# Side-chain preferences at the interface of a minibinder and a DUF5615 protein

The target, a DUF5615 domain-containing protein: MRLLFDQNLSFKLCQMIGDLFPDSSHVGSHGLSEVPDRALWEFAKANGFAIVTQDVDLAELAGLLGSPPKVIWLRAGNQTTAMIADLLRRHAPTIQSFEGDDSTACLEIY

The starting minibinder, 69 residues long: GIIFRQTEKGFTYTLEKLSNNQFIQRLIFPDGKIEDMLLVLPEDQPDPDEVAKQLLIAISRRAIKKILQ

The predicted pose of the binder on its target:
């Protein structure tokens, strides 16, 4: 599963979790830092990314429009980049299983 | 099994327990459309069923309000 981190998450996450999620990217690398949520959703769909976000609006869009793309919604507030990397690492088996689950478009992680 | 069900403004939202810390949150639209989300709480979350229920209620009401506006 290739992850696309939204504007509010650090681009450093790509390197920090690259052993588990190779070829992950950040919206800043694609000129997508200031685009509407729908445009980000369409980009992820077209390019085979799962979106990682803290924004409830993207999670809701996934429910409305379905998958692909998958959306991983991080519900843990007030987290450092290191804590977010650790969270993704701890849940990597669940995230990988979620990729194959055709019945759910969104994974909420606390 | 489904451990909570609530109907509001023609929508139904349910909570299904999969394990100690994993749940399916389901929103059923008035037209029968179904939207599912997989919720993962910390493995050591106190009172995980009640926490999952409160999270379901909050997200479902937010979605219903946004759809109806």
């Amino acid at each position: 599963m290739r992850l696309l981190f939204d504007q509010n998450l650090s681009f450093k996450l790509c390197q920090m979790i690259g052993d588990l999620f190779p070829d992950s990217s950040h919206v800043g690398s694609h000129g997508l830092s200031e685009v509407p949520d729908r445009a980000l959703w369409e980009f992820a769909k077209a390019n085979g990314f799962a979106i990682v976000t803290q924004d409830v609006d993207l999670a809701e869009l996934a429910g409305l429009l379905g998958s692909p793309p998958k959306v991983i919604w991080l519900r843990a507030g007030n987290q450092t980049t290191a804590m977010i990397a650790d969270l993704l690492r701890r849940h990597a088996p669940t995230i990988q299983s979620f990729e194959g689950d055709d019945s759910t478009a969104c994974l909420e992680i606390y | 099994g489904i451990i909570f069900r609530q109907t509001e403004k023609g929508f139904t939202y349910t909570l299904e327990k999969l394990s100690n810390n994993q749940f399916i949150q389901r929103l059923i639209f008035p037209d029968g459309k179904i939207e599912d989300m997989l919720l993962v709480l910390p493995e050591d979350q106190p009172d995980p069923d009640e926490v999952a229920k409160q999270l379901l209620i909050a997200i479902s009401r937010r979605a219903i309000k946004k759809i109806l506006q």

The site combined a target strand, Cys106 to Ile109, with a neighbouring helical surface. In the starting model, the binder's fourth strand paired with that strand and the following Tyr110 through backbone hydrogen bonds from Leu38 and Val40. The binder's helix faced the helical surface, where the target offered an acidic pair, Asp57 and Glu60, beside a nonpolar patch at Gly63 and Leu64.

All structures and binding effects described here were predicted by computation; none was measured in a laboratory. Each design was made from, and compared with, the best sequence up to that point, called the template.

## The strand pairing and its surroundings

The first design, V40K, was predicted to impair binding. In the template, the backbone of binder Val40 had hydrogen-bonded to target Glu108 and Tyr110. The lysine variant could not be placed reliably on the target, so its contacts were unknown. Lysine can make the same backbone bonds, which suggested that the difficulty lay in its long, charged side chain or its weaker preference for strands.

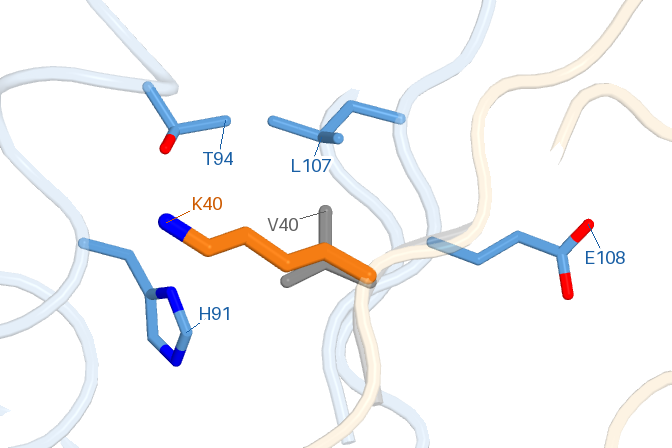
V40K is overlaid on the earlier design's pose near target His91, Thr94, Leu107 and Glu108, with the old side chain in gray, the new one in orange and target residues in blue. These views use one predicted model apiece and draw its polar contacts as dashes; the description keeps to bonds found in a majority of the models.

A design combining L55K and K66L in the binder's helix was also predicted to bind worse. Leu55 had rested against target Tyr110, while Lys66 had formed salt bridges with target Asp57 and Glu60. Leucine cannot make those bridges, a plausible cost, but with two swaps and no dependable model of the complex, neither could be singled out.

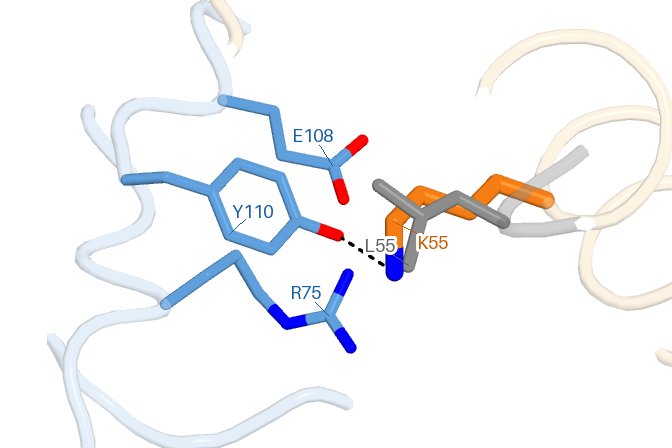
The L55K swap is shown with target Arg75, Glu108 and Tyr110.

Together, E35L and L38A left predicted binding about the same, and the template was kept. Binder Glu35 had touched target Gly63 and hydrogen-bonded to the backbone of Leu64; leucine gave up the bond and lay against both residues. Binder Ala38, like the leucine before it, made backbone bonds to target Cys106 and Glu108 and contacted Leu107. Position 38 thus appeared to need little bulk, although the two swaps might have offset each other.

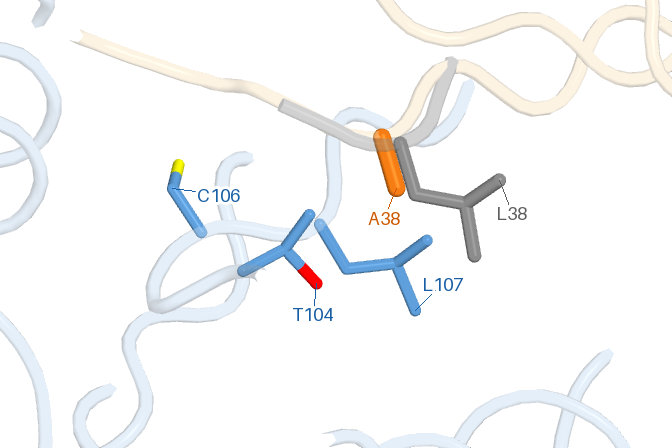
The L38A swap appears beside target Thr104, Cys106 and Leu107.

Pairing D36P with K66I was predicted to impair binding, and the design had no well-defined placement. Binder Asp36 had only grazed target Ser103 to Cys106, but it belonged to the pairing strand, which proline could distort because it restricts the backbone and lacks an amide hydrogen. Isoleucine at binder position 66 meanwhile removed the charge facing target Asp57 and Glu60. Either change could have been responsible.

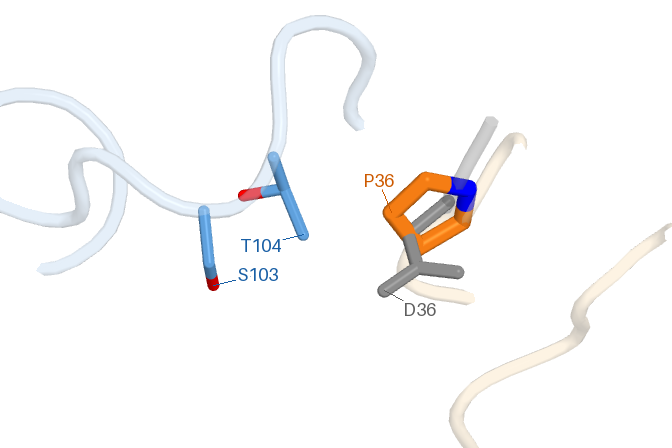
The D36P swap is shown next to target Ser103 and Thr104.

With V40S, the binder was again predicted to bind worse. No trustworthy arrangement emerged to show whether the backbone bonds to target Glu108 and Tyr110 survived. Since small serine and long lysine had both fared poorly, size alone was an unlikely explanation. Both lack the nonpolar, β-branched character that suits valine to a strand.

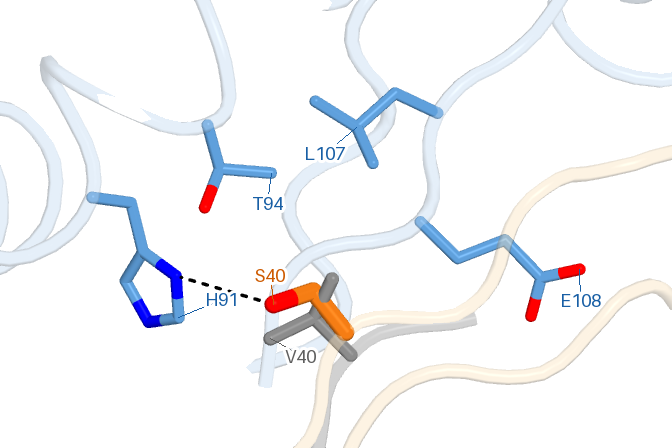
The V40S swap is drawn among target His91, Thr94, Leu107 and Glu108.

The design carrying Q25P and E35V was predicted to bind worse than the template. Gln25, in the binder's third strand, had scarcely reached target Glu108, whereas binder Glu35 had contacted target Gly63 and Leu64. The new complex was too uncertain to interpret. Proline may have disturbed the binder's own sheet, but this design could not separate that effect from the loss of glutamate.

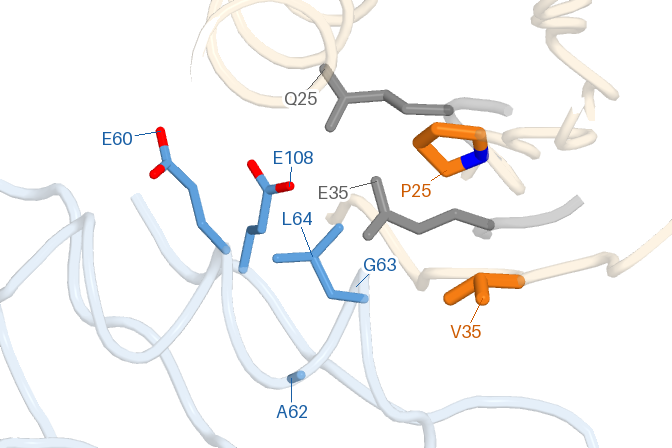
The E35V and Q25P swaps are shown with target Glu60, Ala62, Gly63, Leu64 and Glu108.

## The target's helical surface

When E35V was combined with L55K, binding was predicted to improve greatly, and this design became the template. Binder Val35 lost the hydrogen bond to target Leu64 and settled against Gly63 and Gly66, where the absence of side chains can let a compact nonpolar group approach the backbone. Binder Lys55 retained leucine's packing against target Tyr110, added a hydrogen bond to it and formed a salt bridge with Glu108, despite lying near the positive Arg75. Elsewhere, binder Val40 gained contact with target Ile109 and binder Lys66 with target Leu64, while binder Met37 and Leu39 lost some packing.

The gain belonged to the pair of swaps. Each had already appeared in an unfavorable design, which cast suspicion on their earlier partners, K66L and Q25P, without proving them responsible.

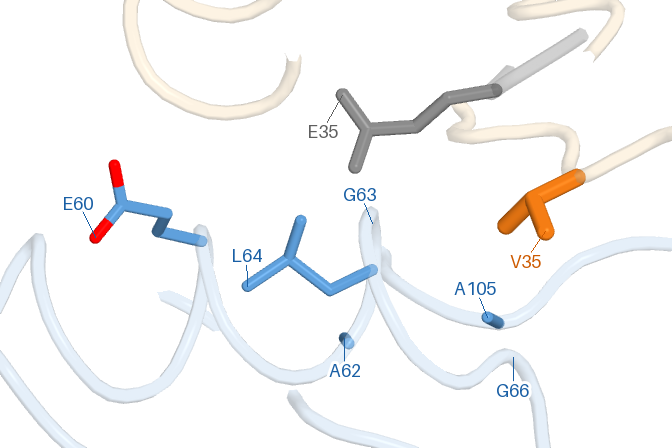
The E35V swap is shown with target Glu60, Ala62, Gly63, Leu64, Gly66 and Ala105.

On this template, A63I was predicted to improve binding and was carried forward. Ala63, in the binder's helix, had reached only target Leu64. Isoleucine extended across Glu60, Gly63 and Leu64, so its larger nonpolar side chain probably filled space that alanine had left between the helices.

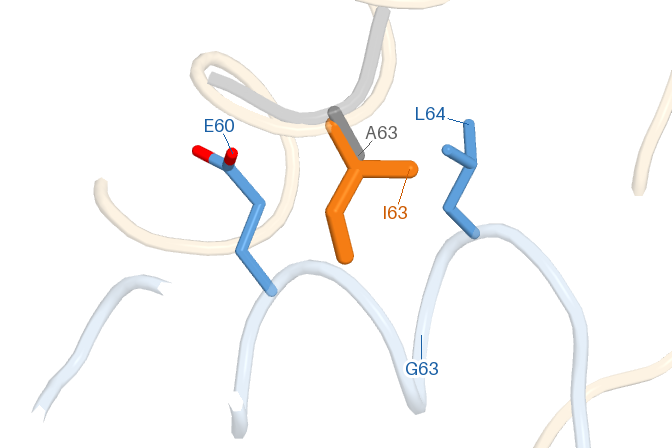
The A63I swap faces target Glu60, Gly63 and Leu64.

One helical turn further along, I67A gave a design predicted to bind better, which became the template in turn. Binder Ile67 had leaned on target Leu64, whereas alanine hardly met it. The contacts did not explain why less packing should help.

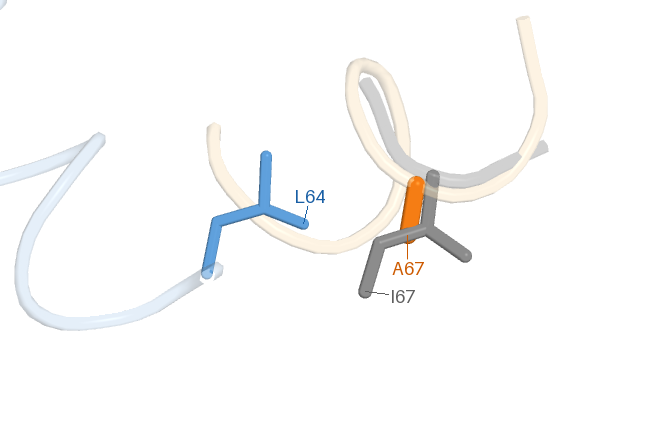
The I67A swap is shown beside target Leu64.

The R62Y swap was predicted to impair binding severely. Binder Arg62 had packed against target Val56 and Glu60 and formed salt bridges with Asp57 and Glu60. Tyrosine kept only the packing against Glu60, and binder Ile63 lost its own contact with that residue; contacts around binder Val40 also shifted. The likeliest reading was that a neutral ring could not replace a flexible, positive side chain opposite the acidic pair.

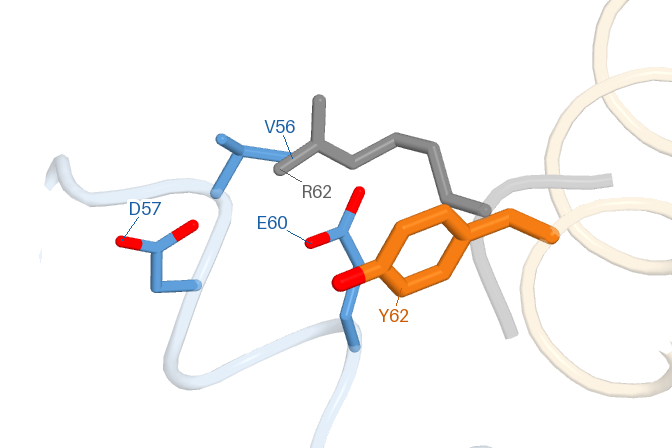
The R62Y swap is drawn with target Val56, Asp57 and Glu60.

## Side chains along the pairing strand and adjoining loop

Predicted binding was essentially unchanged by L38R, which was not retained. Binder Arg38 preserved the backbone bonds to target Cys106 and Glu108 and the packing against Leu107, and added a hydrogen bond to Ser97. Other changes may have balanced out: binder Val40 regained a backbone bond to target Tyr110 but left His91 and Ile109, binder Leu39 and Ile59 gained packing, and binder Lys55 lost its salt bridge.

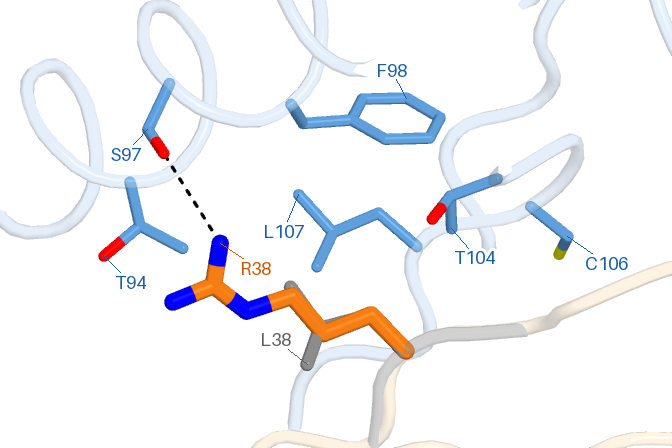
The L38R swap appears with target Thr94, Ser97, Phe98, Thr104, Cys106 and Leu107.

A design with M37W and K66R was predicted to bind worse. Binder Met37 had touched only target Cys106; tryptophan also reached Ala59, Gly63 and Trp73 and hydrogen-bonded to Glu108. Binder Arg66 kept the salt bridge to target Glu60 and the contact with Leu64, but no longer packed against Glu60. Binder Lys55 lost its bridge to target Glu108, and binder Val40 its contact with target His91. The added bulk may have displaced more useful interactions, though neither swap was tested alone.

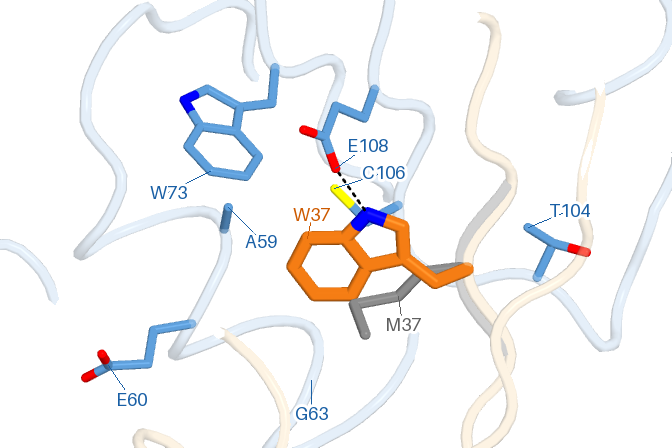
The M37W swap is shown among target Ala59, Glu60, Gly63, Trp73, Thr104, Cys106 and Glu108.

Enlarging binder position 40 through V40F was predicted to impair binding. Phenylalanine kept valine's backbone bond to target Glu108 and its packing against His91 and Ile109, and additionally touched Thr94 and Leu107. These contacts alone did not account for the decline. Taken with the lysine and serine designs, the result suggested a preference for a side chain that was both nonpolar and compact.

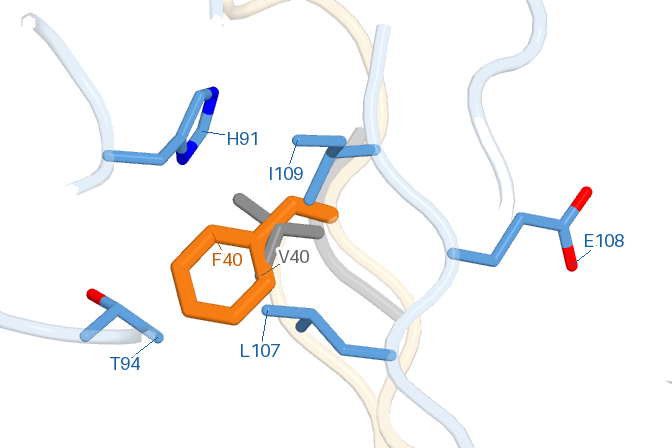
The V40F swap is drawn with target His91, Thr94, Leu107, Glu108 and Ile109.

The L38Y design was likewise predicted to bind worse. Binder Tyr38 maintained the backbone bonds to target Cys106 and Glu108 and the contact with Leu107, while reaching Thr94 and Phe98 as well. No lost contact explained the outcome. Because arginine had been tolerated here, as had alanine in a double swap, the rigid ring may have been harder to accommodate than a small or flexible group.

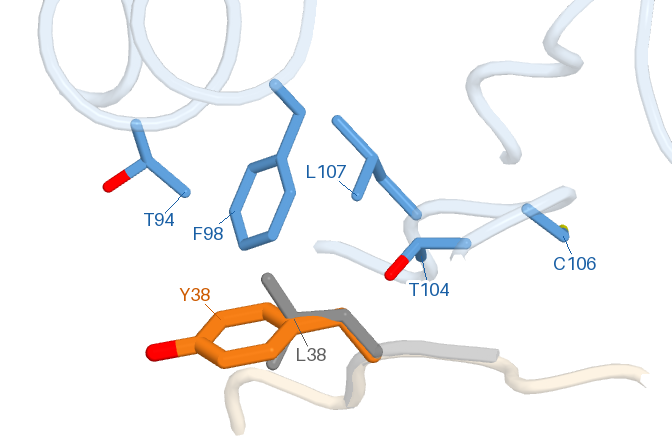
The L38Y swap is shown near target Thr94, Phe98, Thr104, Cys106 and Leu107.

Introducing P42Y with I63V made little difference to predicted binding, so the template stood. In the binder's loop, Pro42 had touched only target Tyr110; tyrosine also met Leu87, His91 and Ile109 and formed a backbone bond with Tyr110. Binder Val63 contacted the same residues as isoleucine, and binder Glu43 gained a salt bridge to target Arg75. Binder Val40 gained a backbone bond to target Tyr110 but lost His91 and Ile109, suggesting that the new ring partly took over existing packing.

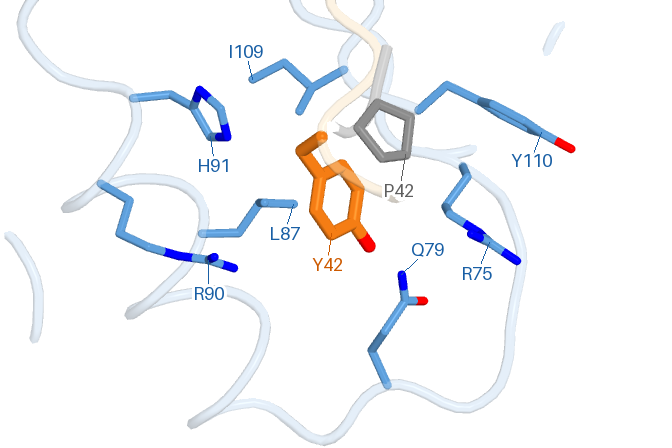
The P42Y swap appears with target Arg75, Gln79, Leu87, Arg90, His91, Ile109 and Tyr110.

The V35L swap was predicted to impair binding greatly. Binder Val35 had fitted against target Gly63 and Gly66, but leucine touched only Gly63. Losses spread to the packing of binder Phe29 against target Leu64, the backbone bond from binder Asp36 to target Ser103, and the bridge from binder Lys55 to target Glu108. Valine's short, β-branched shape probably let the whole sheet sit closely. Leucine's apparent harmlessness in the earlier double swap was compatible with this, since there it had replaced glutamate.

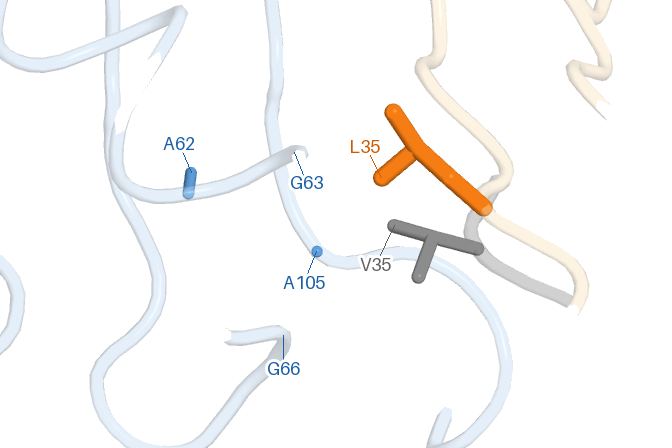
The V35L swap is shown with target Ala62, Gly63, Gly66 and Ala105.

## The interface as a whole

The best design carried E35V, L55K, A63I and I67A and was predicted to bind far better than the starting binder, with a confidently modelled interface.

Its sequence was: GIIFRQTEKGFTYTLEKLSNNQFIQRLIFPDGKIVDMLLVLPEDQPDPDEVAKQKLIAISRRIIKKALQ

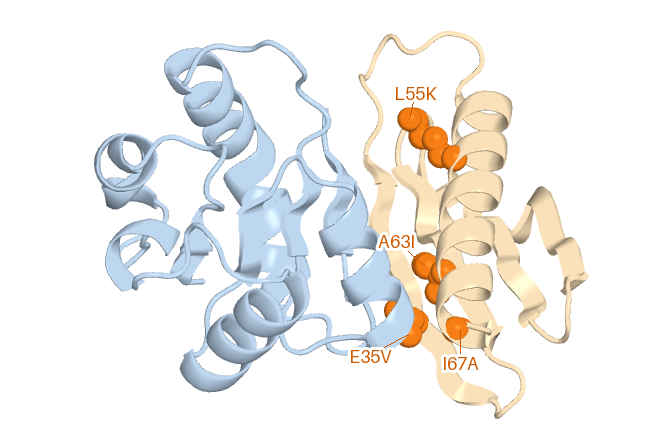
The whole final complex is shown with the target in pale blue, the binder in pale orange and the side chains that differ from the start as orange spheres.

The predictions favored a binder strand whose backbone paired with the target at binder positions 36, 38 and 40, with compact nonpolar side chains near both ends: Val35 against target Gly63 and Gly66, and Val40 against target His91 and Ile109. Binder position 38 accepted either leucine or arginine. On the binder's helix, they favored Arg62 opposite target Asp57 and Glu60, a branched nonpolar residue at 63 over target Gly63 and Leu64, and alanine over isoleucine at 67. Lysines at 55, facing target Glu108 and Tyr110, and at 66, facing target Glu60, were also favored, though only on the evidence of double swaps.

The clearest binder swaps to avoid were leucine in place of Val35 and tyrosine in place of Arg62. The predictions also disfavored lysine, serine or phenylalanine at 40 and tyrosine at 38 and, less certainly, prolines within the strands and tryptophan at 37. Along the pairing strand, a close fit appeared to matter more than reaching additional target residues.